# Interface mutations in a minibinder against an Actinomycetes DUF1876 domain-containing protein

Target sequence: MTDSPRKPKEWTVGVAVDEHEDQTRATAWLVWDERDVTGVGLARRNPKDEDVPVIGDELAVARALSDLARQLLAVTARDIEGVTHEHVASLE

Starting binder sequence: SYMTARQVMLLIDYLMDNNEELYKEIYKLLDEFEEEYGTYPDEDYEKFYKKYPDEINSIAERAN

Predicted starting complex, target first:
């Protein structure tokens, strides 16, 4: 057998952060097998952490990644339903 | 009639770029919610919606 060595599959998540006056928005995306999911996270500016914008960025990004994971699990649930023909509730 | 927590979050996200007047309306509700329930209320969009269902439904209908 002279096949080239196989590489593990690599998946890349992109995240963009947009700081508004009153909120920070983060958007996360993942593309695989010509499918995609996106997640969105919002973080309101908190007076206790004013002038520390990285806290809003961190919260928004974490929330966007969490939302992205939930959207990916929803895709997986639909894929399983296509195989089993039975309803699949939210996966965790 | 009923919006999930994620639908409420996405409505806020949409209004931020697309409708300043409606964004101000829902943001005022967020401020009132935060004053009553403490810090970082945007993680509890289900509770937020249950507090102001008619107001949020009205905003969503007027958004499109």
């Amino acid at each position: 057998m002279t096949d080239s060595p196989r590489k593990p599959k690599e998946w890349t998540v992109g995240v963009a952060v947009d700081e508004h006056e009153d909120q920070t928005r983060a958007t996360a995306w993942l593309v695989w097998d010509e499918r995609d999911v996106t997640g969105v996270g919002l973080a309101r500016r908190n007076p206790k952490d004013e002038d520390v914008p990285v806290i809003g960025d961190e919260l928004a990004v974490a929330r966007a990644l969490s939302d992205l994971a939930r959207q990916l699990l929803a895709v997986t649930a639909r894929d399983i339903e296509g195989v089993t023909h039975e309803h699949v509730a939210s996966l965790e | 009639s009923y919006m999930t927590a994620r639908q409420v979050m996405l409505l806020i996200d949409y209004l931020m770029d697309n409708n300043e007047e409606l964004y101000k309306e829902i943001y005022k509700l967020l401020d009132e919610f935060e004053e009553e329930y403490g810090t970082y209320p945007d993680e509890d969009y289900e509770k937020f919606y249950k507090k102001y269902p008619d107001e949020i439904n009205s905003i969503a209908e007027r958004a499109n």

The site on the DUF1876 domain-containing protein comprised a strand surface, where hydrophobic V40 and L42 lay near R25 and R44, and a helical region bearing R63, D67, R70 and Q71. In the 64-residue starting binder, helix 1 covered target R25, V40 and L42, helix 2 met R44, and helix 3 reached R63.

All structures and effects on binding described here came from computation, not experiment. Each step mutated the best design so far, termed the reference, and was compared with it.

## 1. D17H

Binder D17, in helix 1, formed a salt bridge with target R25. Its replacement by histidine was computed to be unfavorable, and the starting design remained the reference. H17 rested against R25 without pairing with its charge, and binder Y23 lost its hydrogen bond to target Q23. A mostly neutral ring was probably a poor substitute for the carboxylate.

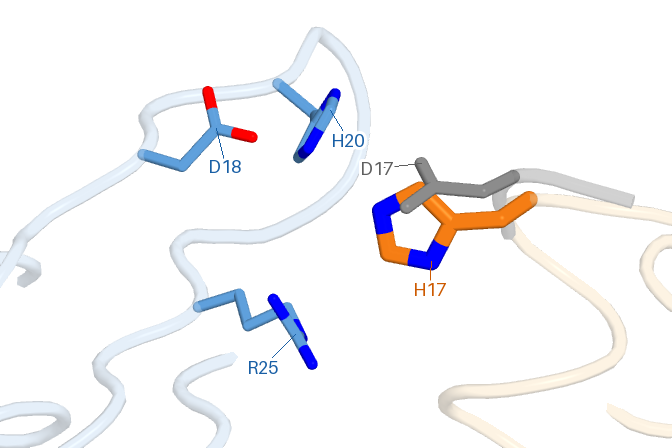
D17H near target D18, H20 and R25, with the old side chain in gray, the new one in orange and target residues in blue. Each close-up shows one of several predicted models, with close polar atoms joined by dashes; some don't hold up in repeat predictions, and the text doesn't count them.

## 2. Y27M

Methionine replaced Y27 of binder helix 2, which contacted target D22, Q23 and R44 and hydrogen-bonded to R44 and the D22 backbone. The mutation was expected to help and was carried forward. M27 still packed against Q23 and R44, while binder Y23 gained a hydrogen bond to target D22. The flexible side chain may have fitted more easily, letting its neighbor take over the polar contact.

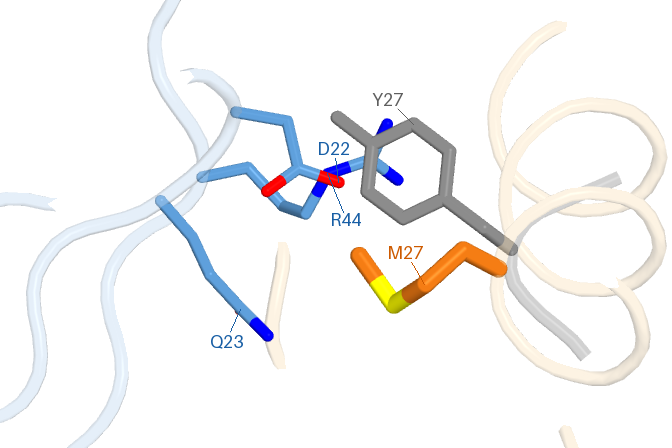
Y27M with target D22, Q23 and R44.

## 3. R6H, L10M and D42W

This step altered binder R6, which paired with target D67 and touched Q71; L10, which lay on target V40; and D42, which bonded to target R63 and the R44 backbone. The combination was computed to be strongly unfavorable and was dropped. The binder could not be placed reliably on the target. Loss of the charged residues was a plausible cause, but no mutation could be blamed individually.

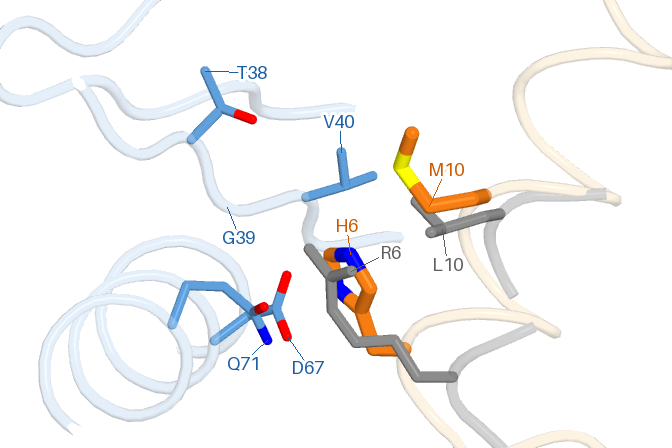
R6H and L10M beside target T38, G39, V40, D67 and Q71.

## 4. Y23R

In binder helix 2, Y23 hydrogen-bonded to target D22 and Q23. Arginine here left predicted binding about the same, and the reference kept tyrosine. R23 formed a salt bridge with D22 but no longer bonded to Q23, suggesting an even trade of polar interactions.

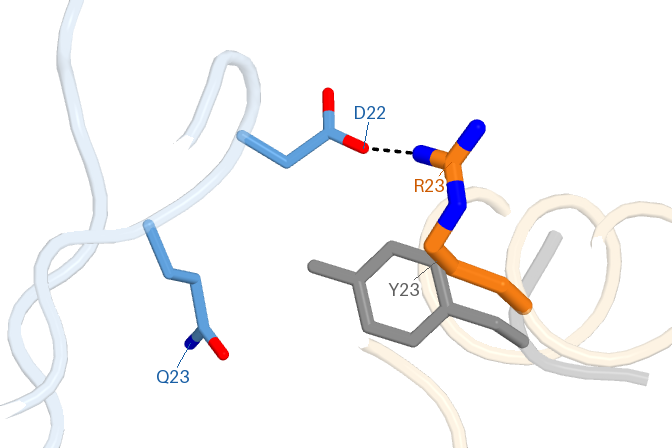
Y23R with target D22 and Q23.

## 5. D17A

Binder D17, the salt-bridge partner of target R25, was shortened to alanine. This was expected to hurt, so aspartate stayed. A17 made no persistent contact with the target. As with histidine, the missing charge pair was the likely cost.

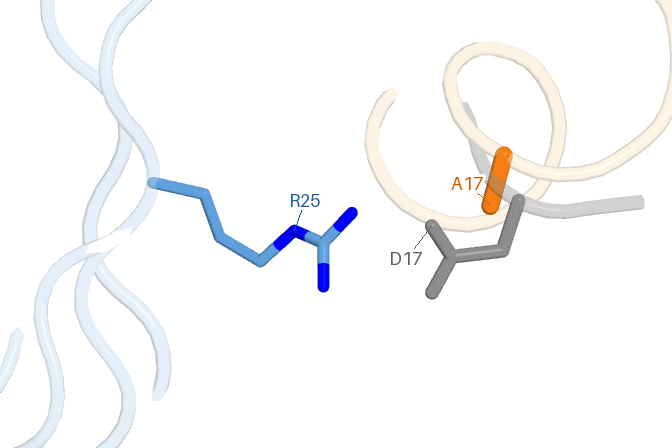
D17A beside target R25.

## 6. D13S

D13, a helical turn from D17 in the binder, also paired with target R25 and touched V40. Serine in its place was computed to be favorable and entered the reference. S13 hydrogen-bonded to R25 through both backbone and side chain. With D17 already supplying a countercharge, a small neutral partner may have satisfied the arginine at a lower cost in shedding water.

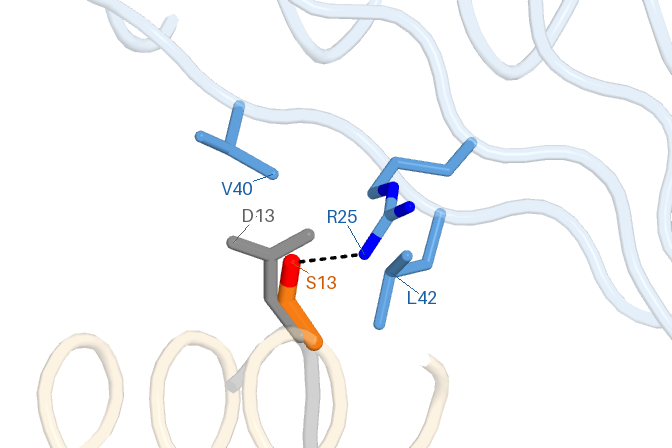
D13S among target R25, V40 and L42.

## 7. M9I

Isoleucine was substituted for M9 of binder helix 1, which covered target V40 and L42. The change was computed to be roughly neutral and was not retained. I9 kept L42 but lost V40, so this hydrophobic patch appeared to tolerate a shorter, branched side chain.

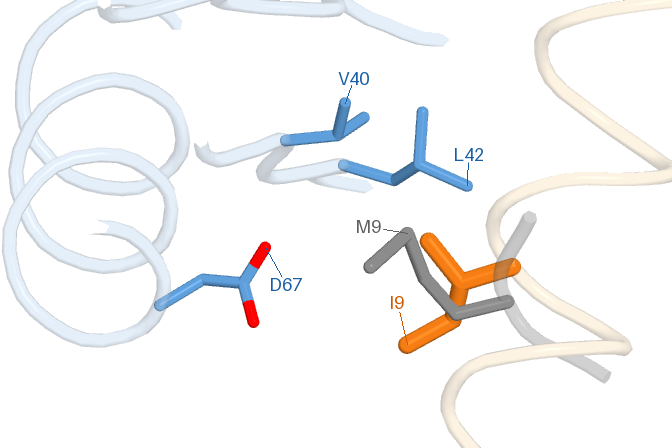
M9I with target V40, L42 and D67.

## 8. Q7D, M9I and P41E

M9I was next combined with Q7D in helix 1 and P41E in the loop before helix 3. Binder Q7 had no lasting target contact, M9 lay on target V40 and L42, and the P41 backbone hydrogen-bonded to target R63. Together the mutations were expected to help, and all three were adopted.

D7 made no stable contact, I9 touched both V40 and L42, and E41 only grazed R63. The backbone of binder Y40 now bonded to target R63, binder D42 paired with target R70, and binder E43 lost its hold on R63. Since M9I alone had been neutral, the gain probably involved one or both new acids, perhaps through loop rearrangement or attraction to the arginine-rich site.

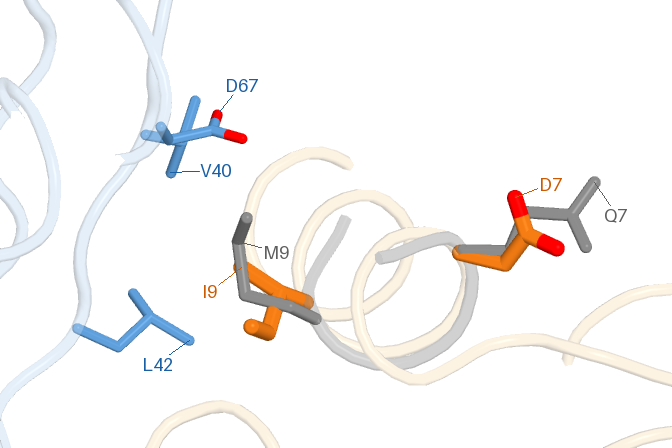
M9I and Q7D with target V40, L42 and D67.

## 9. D42Y

Tyrosine replaced D42 of binder helix 3, then salt-bridged to target R70. The computed effect was unfavorable, leaving the reference unchanged. Y42 leaned against R70, but ring packing apparently did not make up for the lost negative charge.

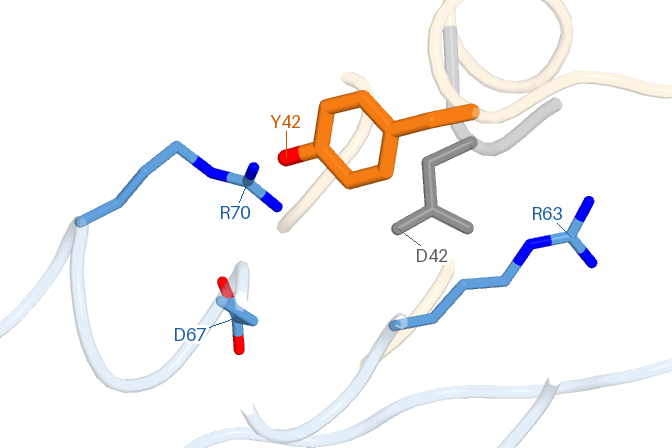
D42Y near target R63, D67 and R70.

## 10. Y40P

Binder loop residue Y40, whose backbone hydrogen-bonded to target R63, was changed to proline. This variant was computed to be favorable and became the reference. P40 only brushed target R44 and R63, while neighboring binder T39 came to rest on R44. Proline restricts the backbone, so the benefit may have come from loop shape more than from direct contact.

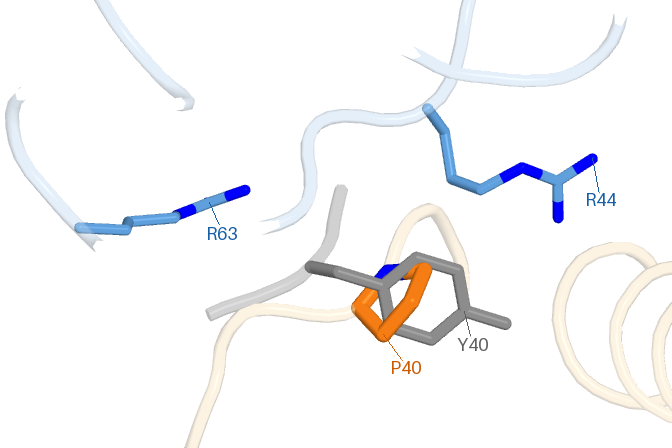
Y40P with target R44 and R63.

## 11. D31N

D31 in binder helix 2 formed a salt bridge with target R44. Conversion to asparagine was expected neither to help nor to hurt, and aspartate was kept. N31 still hydrogen-bonded to R44. The charge may have been dispensable because binder E34 also paired with that arginine.

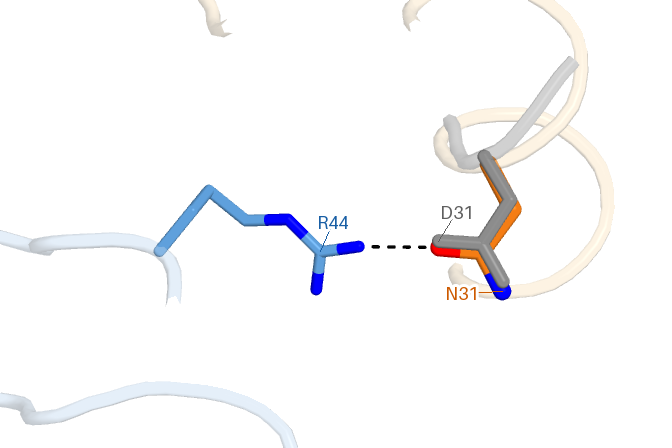
D31N beside target R44.

## 12. D17Y

Tyrosine was introduced at binder D17, which paired with target R25 but also sat near the like-charged target D18. The mutation was expected to hurt and was set aside. Y17 hydrogen-bonded to D18 and packed against both residues. Relief of the repulsion seemingly mattered less than the salt bridge, consistent with the histidine and alanine variants.

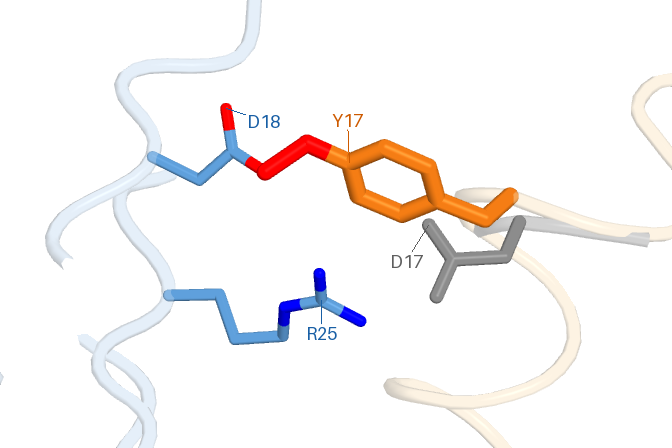
D17Y with target D18 and R25.

## 13. R6D, M27V and L30W

Before this step, binder R6 paired with target D67, touched Q71 and hydrogen-bonded to the T38 backbone. Binder M27 contacted target Q23 and R44, and binder L30 also lay on R44. Mutating all three was computed to be highly unfavorable, and the reference stood.

D6 found a salt bridge with target R70 but placed its negative charge near D67. V27 contacted target D22 instead of its former partners, W30 stayed on R44, and binder L10, M16 and T39 each lost some packing. Charge reversal at position 6 probably contributed, although its effect was not separated from the size changes in helix 2.

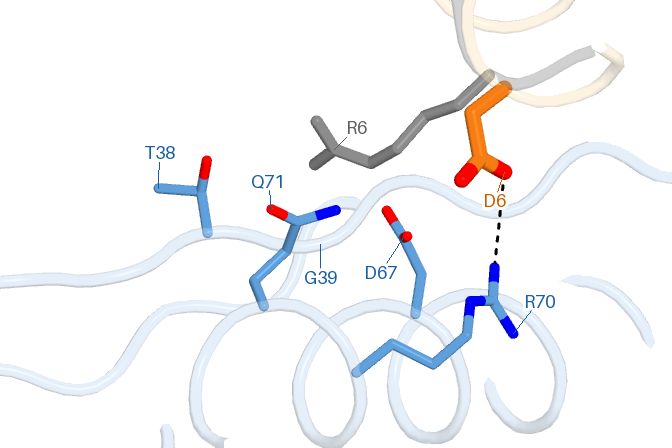
R6D among target T38, G39, D67, R70 and Q71.

## 14. S13A, D17L and E34D

These mutations altered binder S13 and D17, the polar partners of target R25, along with binder E34, which packed and paired with target R44. They were expected to hurt considerably, and none was kept. A13 retained the backbone hydrogen bond, but the A13 and L17 side chains offered R25 only nonpolar contact. D34 preserved the R44 salt bridge without the packing. Losing D17 likely explained part of the decline, and the other mutations may have added to it.

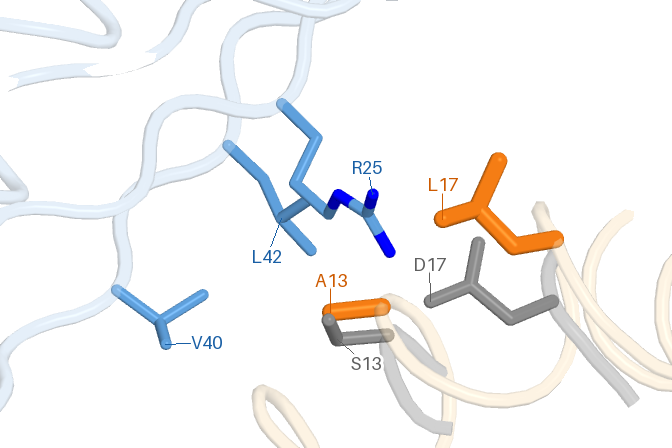
S13A and D17L with target R25, V40 and L42.

## 15. S13Y, Y23T and P40Y

In the reference, binder S13 hydrogen-bonded to target R25, binder Y23 touched target H20 and bonded to Q23, and binder P40 lay at the fringe of target R44 and R63. The triple substitution was computed to be markedly unfavorable and was discarded. No dependable binding geometry emerged, so contacts could not explain the result. Crowding at position 13 and reversal of the earlier proline gain were both possible factors.

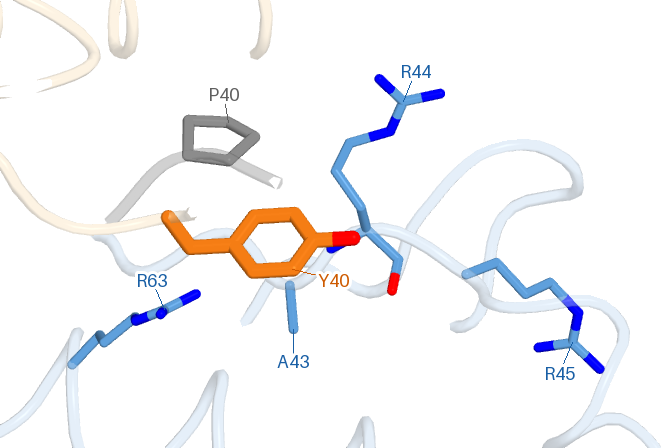
P40Y, with the variant superimposed on the earlier design's pose, near target A43, R44, R45 and R63.

## 16. R6T, L10V and L30I

Beta-branched residues replaced binder R6, which engaged target T38, D67 and Q71, and binder L10 and L30, which lay on target V40 and R44, respectively. The set was expected to hurt substantially and was not adopted. T6 scarcely reached D67 and Q71, and V10 lost contact with the target, whereas I30 remained on R44. This pointed to insufficient reach in helix 1, though no mutation was tested alone.

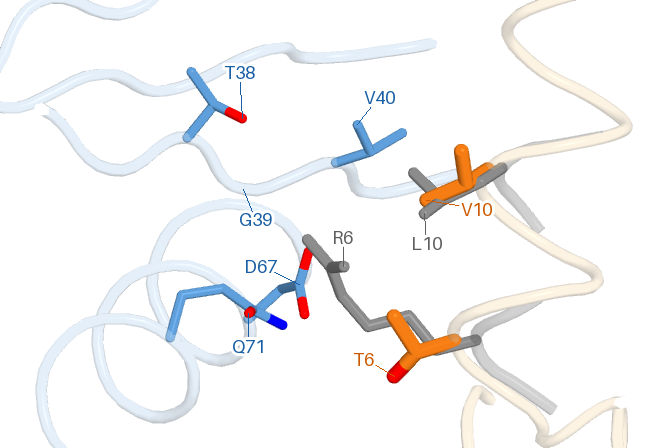
R6T and L10V with target T38, G39, V40, D67 and Q71.

## Final design

The best design was the reference established in step 10. It carried Q7D, M9I, D13S, Y27M, Y40P and P41E, and its predicted binding was far more favorable than that of the starting design.

Final binder sequence: SYMTARDVILLISYLMDNNEELYKEIMKLLDEFEEEYGTPEDEDYEKFYKKYPDEINSIAERAN

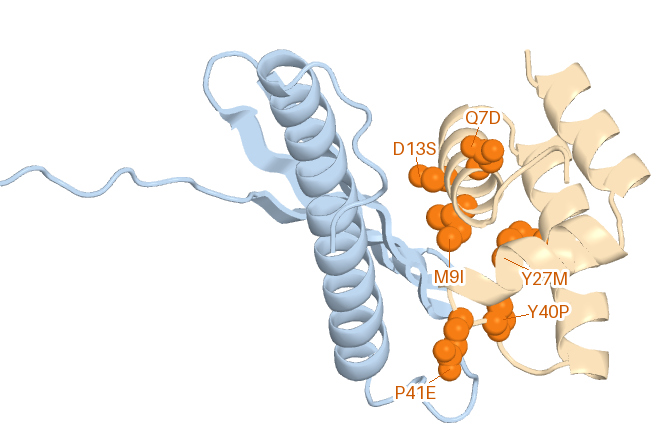
The final complex, with the target in pale blue, the binder in pale orange and side chains that differ from the start as orange spheres.

## What the predictions favored

Along binder helix 1, the predictions favored hydrophobic side chains at positions 9, 10 and 12 over target V40 and L42, with M16 against target H20, Q23 and R25. Target R25 was best served by an acid at binder position 17 and a small, neutral hydrogen-bonding residue at 13. A long, positive side chain at binder position 6 reached target T38, D67 and Q71, although the evidence for its importance came only from combined mutations.

In helix 2, the favored arrangement surrounded target R44 with methionine at 27, leucine at 30 and acids at 31 and 34. Asparagine was tolerated at 31, as was arginine at 23. Beyond this helix, proline was preferred to tyrosine at binder position 40, and an acid at 42 faced the target's helical arginines, pairing with R63 in the final model.

The clearest changes to avoid were those removing the acid at binder position 17 or 42, even for an aromatic ring that made contacts of its own. Combinations that shortened R6 or reversed its charge, or that replaced the polar partners of target R25, were also strongly disfavored in the predictions.